The surface covered by the binder was a largely nonpolar patch, formed by a helix near the target's N-terminus and a neighbouring loop, with basic side chains around its rim. The target was a LAGLIDADG homing endonuclease domain-containing protein from the Patescibacteria group, and the binder was a helical minibinder of 72 residues.

Target sequence: MKNKLSAIKRAYLAGFLDGDGSVYVRAKPNDGYRYGFQVAPSIILFQSAKDRSKFEEICSLINLGYIRTRKDGILEYTINKIDSILEFISMVEPFVILKRKQIALMKQILEQKNKIEKEEDFAAMLKLVDSFRELNYSKKRKFRTLTP

Starting binder sequence: DIKEAFEKLKPEVLKLVSEGTRESLLIAYRLIDALYEIAEKSDDEGLLDEFRALWRKFHGALADAVLSEDDE

Modelled complex:
Amino acid sequence: MKNKLSAIKRAYLAGFLDGDGSVYVRAKPNDGYRYGFQVAPSIILFQSAKDRSKFEEICSLINLGYIRTRKDGILEYTINKIDSILEFISMVEPFVILKRKQIALMKQILEQKNKIEKEEDFAAMLKLVDSFRELNYSKKRKFRTLTP
Amino acid sequence: DIKEAFEKLKPEVLKLVSEGTRESLLIAYRLIDALYEIAEKSDDEGLLDEFRALWRKFHGALADAVLSEDDE
């Protein structure tokens, strides 16, 4: 099923991502992979377990990921399949404000991943993955998580 | 003055947020986007703090609208 969400719902989800979400790609060392690394993209939304019922309703609007409960009382809604990540991005990207660069970087990495034919292509993708580090340590006071 | 522009727009955004309708909130979103650019370019931590507070009120109003939204 294609996106049926109203503009107000998409704006809300984008704000949730901006305030309490994570857009990230992890490169995990793994000798079982062709170039020695597993490239694992994810989008995660976080919420307190005390708000579980409301969070589950919101996540059901997305229907692209899964919830798990951390021992510290935080809920995580994780979207980690590439097609699901791209679908979620298409819903929220027009409304995202604070994580626009992270979204663009994620899209760029996923496009590069699809075109890898040789080691040089993989190395270029890893440089893009490393750029998340720079986005997280910008010169501004954004070292703290922006918490709306 | 960039700070003056921010302070003039802030009351308009708060009014739209208080109205809380789908239409008013989507207009507020556009103004919030502009206020973020102003606050970011100013490099003024006080203005960025004002933006964050405004954004939280806006997002809370969005949450209320989504949870009460009938099929549209």
């Amino acid at each position: 099923m294609k996106n049926k969400l109203s503009a107000i719902k998409r704006a809300y989800l984008a704000g949730f991502l901006d305030g309490d979400g994570s857009v990230y790609v992890r490169a995990k060392p793994n000798d079982g992979y062709r170039y020695g690394f597993q490239v694992a993209p994810s989008i995660i939304l976080f919420q307190s377990a005390k708000d579980r019922s409301k969070f589950e309703e919101i996540c059901s609007l997305i229907n692209l990921g899964y919830i798990r409960t951390r021992k510290d009382g935080i809920l995580e809604y994780t979207i980690n399949k590439i097609d699901s990540i791209l679908e979620f991005i298409s819903m929220v990207e027009p409304f995202v404000i604070l994580k626009r660069k992270q979204i663009a970087l994620m899209k760029q990495i996923l496009e590069q991943k699809n075109k890898i034919e040789k080691e040089e292509d993989f190395a270029a993708m890893l440089k893009l993955v490393d750029s998340f580090r720079e986005l997280n340590y910008s010169k501004k006071r954004k070292f703290r998580t922006l918490t709306p | 003055d960039i700070k003056e522009a921010f302070e003039k727009l802030k009351p308009e955004v708060l009014k739209l947020v208080s109205e809380g309708t789908r239409e008013s909130l989507l207009i507020a979103y556009r103004l919030i986007d502009a206020l973020y650019e102003i606050a970011e370019k100013s490099d003024d931590e006080g203005l960025l703090d004002e933006f964050r507070a405004l954004w939280r009120k806006f997002h809370g109003a969005l949450a209320d609208a989504v949870l009460s939204e009938d099929d549209e």

Every effect described here rests on a computer's assessment of a modelled interface, so neither structures nor outcomes were measured. Binder helix 2 lay against target I8 and the loop around F95 and I97, while helix 3 ran along target Y12 and G15. Each design was made from, and compared with, the best one so far, called the parent.

The first swap, V13A, shortened a valine in binder helix 1 that had no steady contact with the target. With V13A introduced, the predicted affinity rose sharply. The alanine made no contact either, although binder D70 gained a salt bridge to target K9 and binder E69 stopped packing against that lysine. The effect may have been indirect, through the way the binder's helices settled together. This design became the parent.

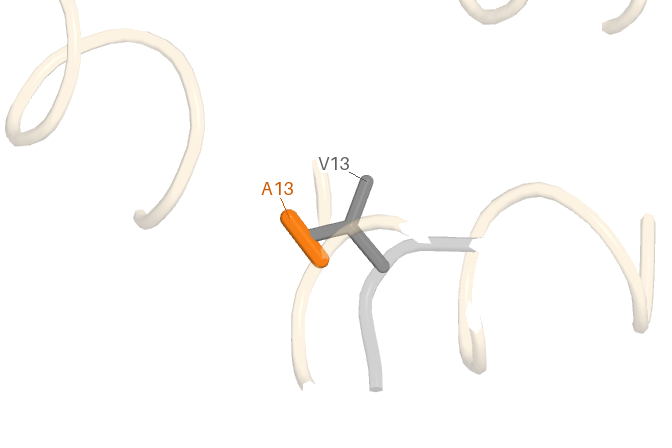
V13A, with no target residue near enough to draw; close-ups show the old side chain in gray, the new one in orange and target residues in blue. Here and below, any dashes link polar atoms that lie close in one sampled model; a bond that most other predictions lack is treated as absent in the text.

E45D/D70A altered two acidic residues that formed salt bridges with target K142 and K9, respectively. The pair left predicted binding essentially unchanged. Both bridges disappeared, and binder R56 came to rest on target L146. Exposed charge pairs compete with water, which may explain why these were dispensable. The parent was kept.

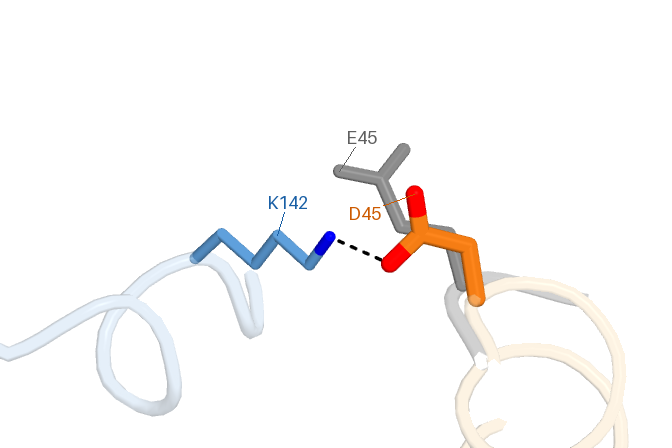
E45D beside target K142.

D1G removed the side chain of the binder's first residue, which had no steady target contact. Introduced into the parent, it produced no net change in predicted binding. The glycine was equally uninvolved, and the swap was not retained.

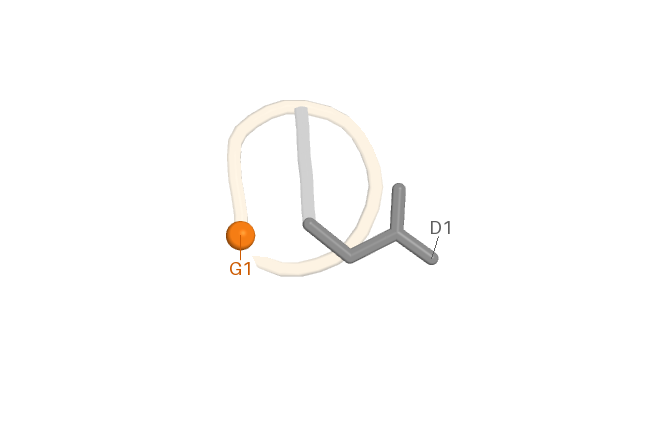
D1G, with no target residue close enough to draw.

D33E/L62M lengthened a helix 2 aspartate paired with target R100 and replaced a helix 3 leucine that lay on target A11 and Y12. The computed affinity fell steeply. Yet E33 kept the salt bridge and packed on target I97 and R100, while M62 added target I8. Elsewhere some contacts formed and others broke, including hydrogen bonds from binder Y29 to target R100 and from binder E69 to target S6. The longer, more flexible side chains may have unsettled the fit, but neither could be blamed alone, and both were discarded.

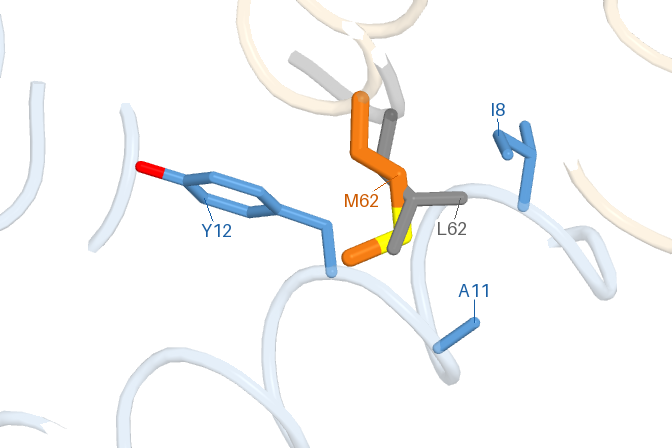
L62M beside target I8, A11 and Y12.

R56K exchanged one basic residue for another at a helix 3 position without steady target contact. The swap left modelled binding about the same. The lysine also stayed clear of the target, and small packing shifts elsewhere apparently mattered little. The parent stood.

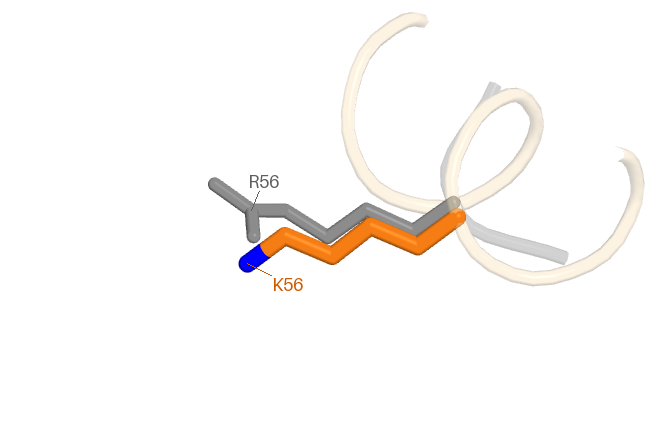
R56K, with no target residue within drawing range.

R52D/D70N reversed the charge of an arginine lying on target F143 and neutralized the aspartate paired with target K9. In the parent, these swaps produced no net change in expected binding. D52 only grazed F143, N70 lost the bridge, and binder Y36 also left F143. These contacts seemed to contribute little, and the design was set aside.

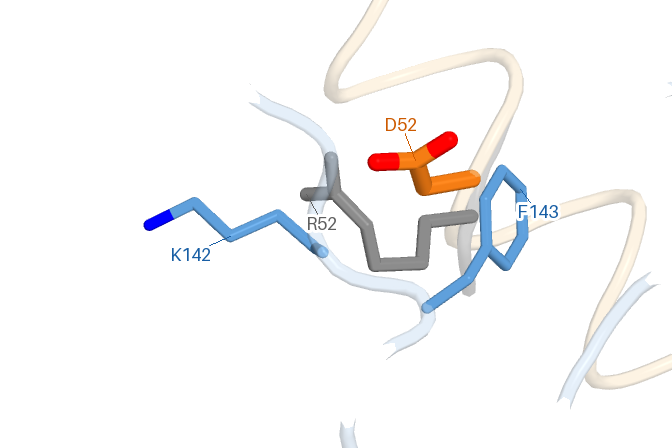
R52D beside target K142 and F143.

D43Y/V66W placed aromatic rings at a binder loop position with no steady contact and at a helix 3 valine that touched target I8, K9 and Y12. The predicted affinity held steady. Y43 found no partner, whereas W66 gave up I8, kept K9 and Y12, and reached target L13 and L61. There was evidently room for a large ring, but the wider contact brought no advantage, and neither swap was kept.

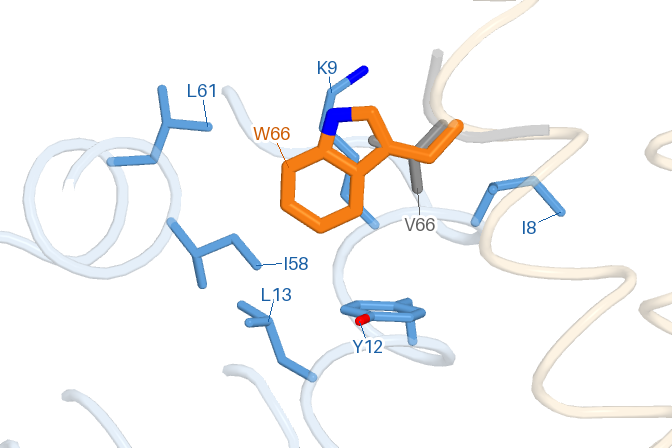
V66W among target I8, K9, Y12, L13, I58 and L61.

F51V shrank a helix 3 phenylalanine that packed against target L98 and F143. The swap weakened predicted binding. Valine reached neither residue, and new contacts elsewhere, including binder W55 on target F143, did not compensate. The ring probably supplied the reach needed to cover this nonpolar spot, so F51 stayed.

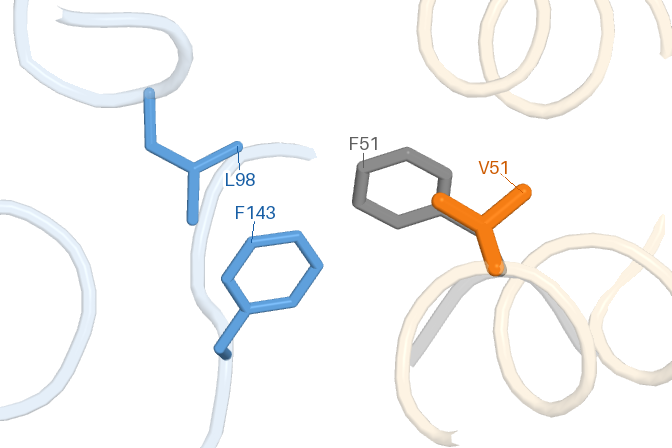
F51V beside target L98 and F143.

R52K/D70N again changed the binder's partners of target F143 and K9, this time preserving the positive charge at position 52. The design showed no net change in computed binding. K52 lay on target F143 and L146, and N70 formed a hydrogen bond to K9. Since aspartate had also been tolerated, the charge at position 52 appeared unimportant. The parent was retained.

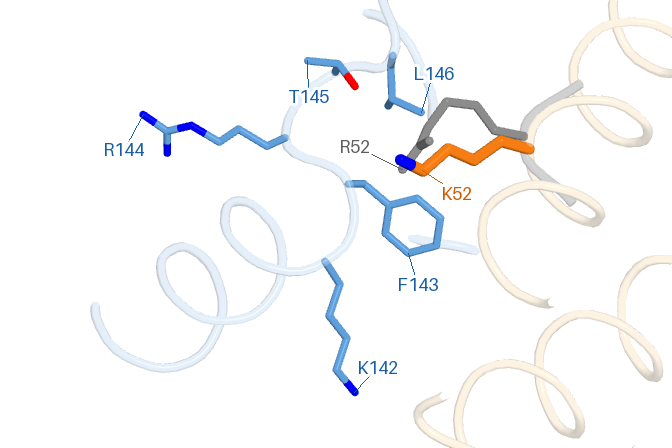
R52K beside target K142, F143, R144, T145 and L146.

L26F/H59A enlarged a helix 2 leucine touching target A7 and truncated a helix 3 histidine. That histidine packed on target Y12, G15 and F16 and hydrogen-bonded to the backbone of Y12 and F16. With both swaps introduced, the predicted affinity dropped greatly. The binder could no longer be placed reliably, so no new contacts could be read. Crowding at position 26 or a cavity at 59 was plausible, but the two could not be separated. The design was dropped.

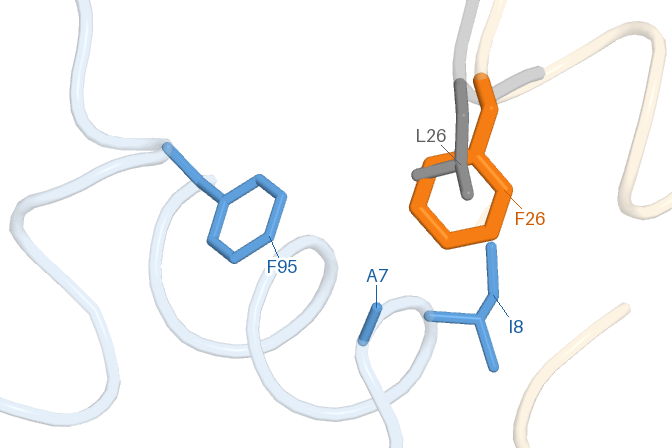
L26F beside target A7, I8 and F95.

D43T/F51L changed the non-contacting loop aspartate and the phenylalanine lying on target L98 and F143. The pair greatly weakened modelled binding. Neither new residue held a steady target contact. Leucine's failure to replace the ring matched the valine result and made position 51 the likelier cause, though D43T may have added to the loss. Neither was carried forward.

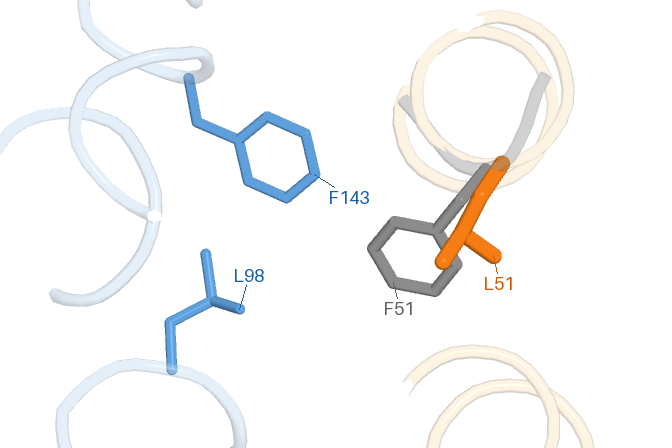
F51L beside target L98 and F143.

H59N put a smaller polar residue in place of the histidine that contacted target Y12, G15 and F16. It produced no net change in predicted binding. The asparagine only brushed Y12 and G15, while binder W55 shifted from G15 to target L98 and F143. The histidine's backbone hydrogen bonds were therefore apparently not essential, perhaps because the repacked tryptophan compensated. The parent remained.

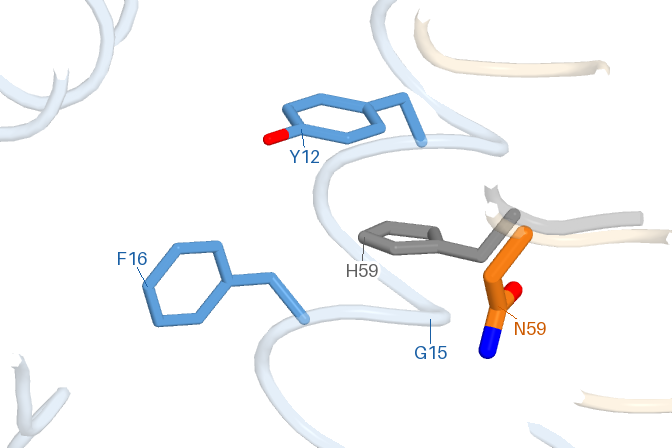
H59N beside target Y12, G15 and F16.

R22Y/V66E replaced a helix 2 arginine resting on target I8 and the valine touching target I8, K9 and Y12. The expected affinity fell sharply. No dependable bound arrangement emerged. Position 66 had accepted tryptophan, so a charge against nonpolar surface was a more plausible problem than size, but the tyrosine could also have been responsible. Both swaps were rejected.

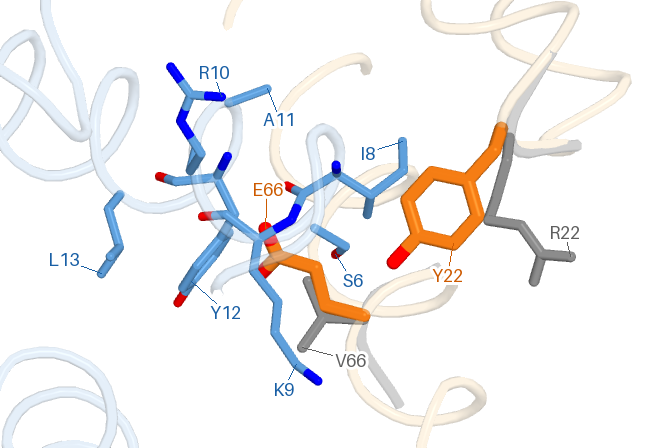
V66E and R22Y laid onto the earlier design's pose, with target residues including I8, K9, A11 and Y12.

Y29V/L67F shrank one side chain and enlarged another. Y29, in helix 2, packed on target F95 and I97 and hydrogen-bonded to target R100 and the P94 backbone, whereas L67, in helix 3, had no steady contact. The pair strengthened predicted binding. F67 packed against target Y12, K54, E57 and I58. V29 kept only F95, binder I32 moved onto I97, and binder E69 lost its polar links to target S6 and K9. Newly buried surface around the phenylalanine may have outweighed the lost polar contacts, although neither swap was tested alone. This design became the parent.

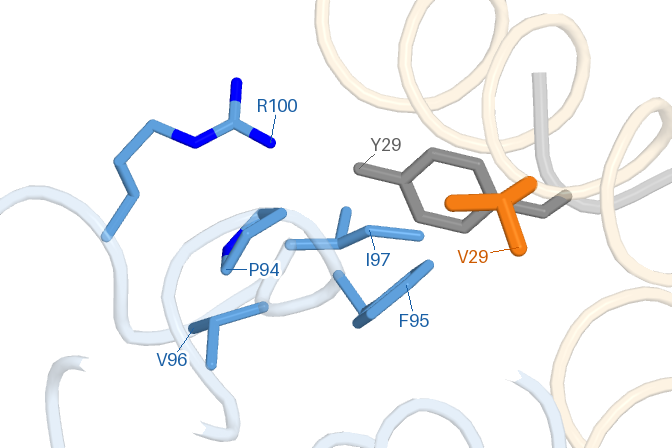
Y29V beside target P94, F95, V96, I97 and R100.

R22S/L62I changed two residues touching target I8, of which the leucine also lay on target A11 and Y12. Introduced into the new parent, they produced no net change in computed binding. Serine and isoleucine kept those same partners, with small packing changes elsewhere. Isoleucine, unlike the methionine tried earlier, is compact and branched like leucine, which may have helped. The swaps were not retained.

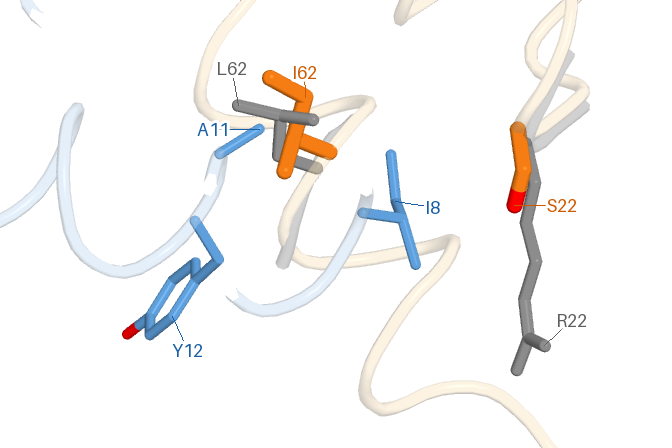
L62I and R22S with target I8, A11 and Y12.

R52N replaced the arginine on target F143 with a short, neutral residue. The predicted affinity stayed level. Asparagine still touched F143, adding to the evidence that this position accepted varied polar side chains. The parent was kept.

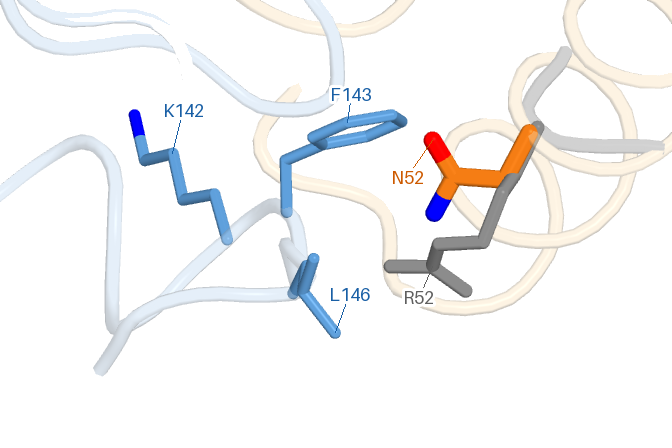
R52N beside target K142, F143 and L146.

I27K/D33A changed a helix 2 isoleucine without target contact and the aspartate that packed on target I97 and paired with target R100. The swaps left modelled binding much as it was. K27 made no contact, and A33 kept I97 but lost the salt bridge, which thus seemed dispensable in this parent. The design was set aside.

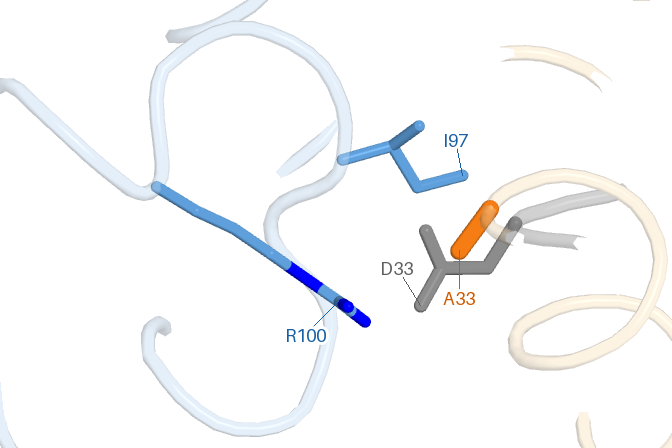
D33A beside target I97 and R100.

D1G was then tried in the current parent, where the terminal aspartate still had no target contact. It again produced no net change in predicted binding. Glycine made no contact, binder L26 slipped off target F95 without evident cost, and the swap was not kept.

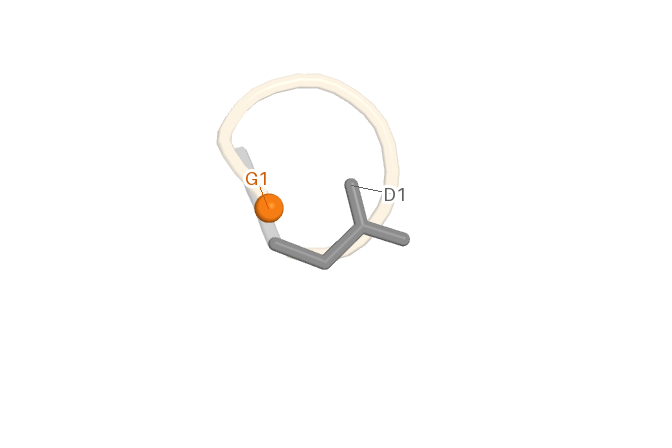
D1G, with no target residue near enough to appear.

The best design overall was V13A/Y29V/L67F, which had a confidently modelled interface and was predicted to bind far better than the starting binder.

Final binder sequence: DIKEAFEKLKPEALKLVSEGTRESLLIAVRLIDALYEIAEKSDDEGLLDEFRALWRKFHGALADAVFSEDDE

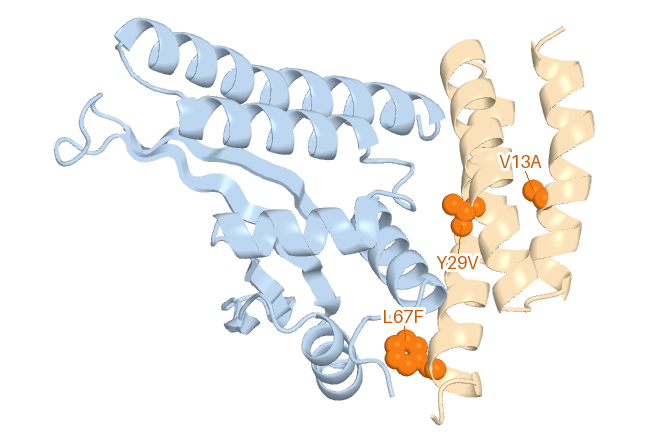
The whole final complex, with the target in pale blue, the binder in pale orange and the side chains that differ from the start as orange spheres.

Taken together, the predictions favoured nonpolar coverage of two neighbouring areas. Along the target helix, binder L25 and L26 covered target I8, and L62, A63, V66 and F67 surrounded target Y12, with W55 and H59 over target G15. Branched aliphatic residues suited position 62, nonpolar residues small or large suited 66, and histidine or asparagine served at 59. At the target loop, binder V29, I32, Y36 and F51 covered F95, I97 and L98. The predictions preferred phenylalanine at 51, phenylalanine at 67 together with valine at 29, and alanine at 13, away from the interface.

The predictions were largely indifferent to the salt bridges from binder positions 33, 45 and 70, and to the polar residue chosen at 52. They argued against smaller aliphatic residues at 51, and against the pairs D33E/L62M, L26F/H59A and R22Y/V66E, whose members were never tested singly. What this target appeared to want was well-fitted nonpolar side chains on its helix and loop, more than extra charge pairs at the rim.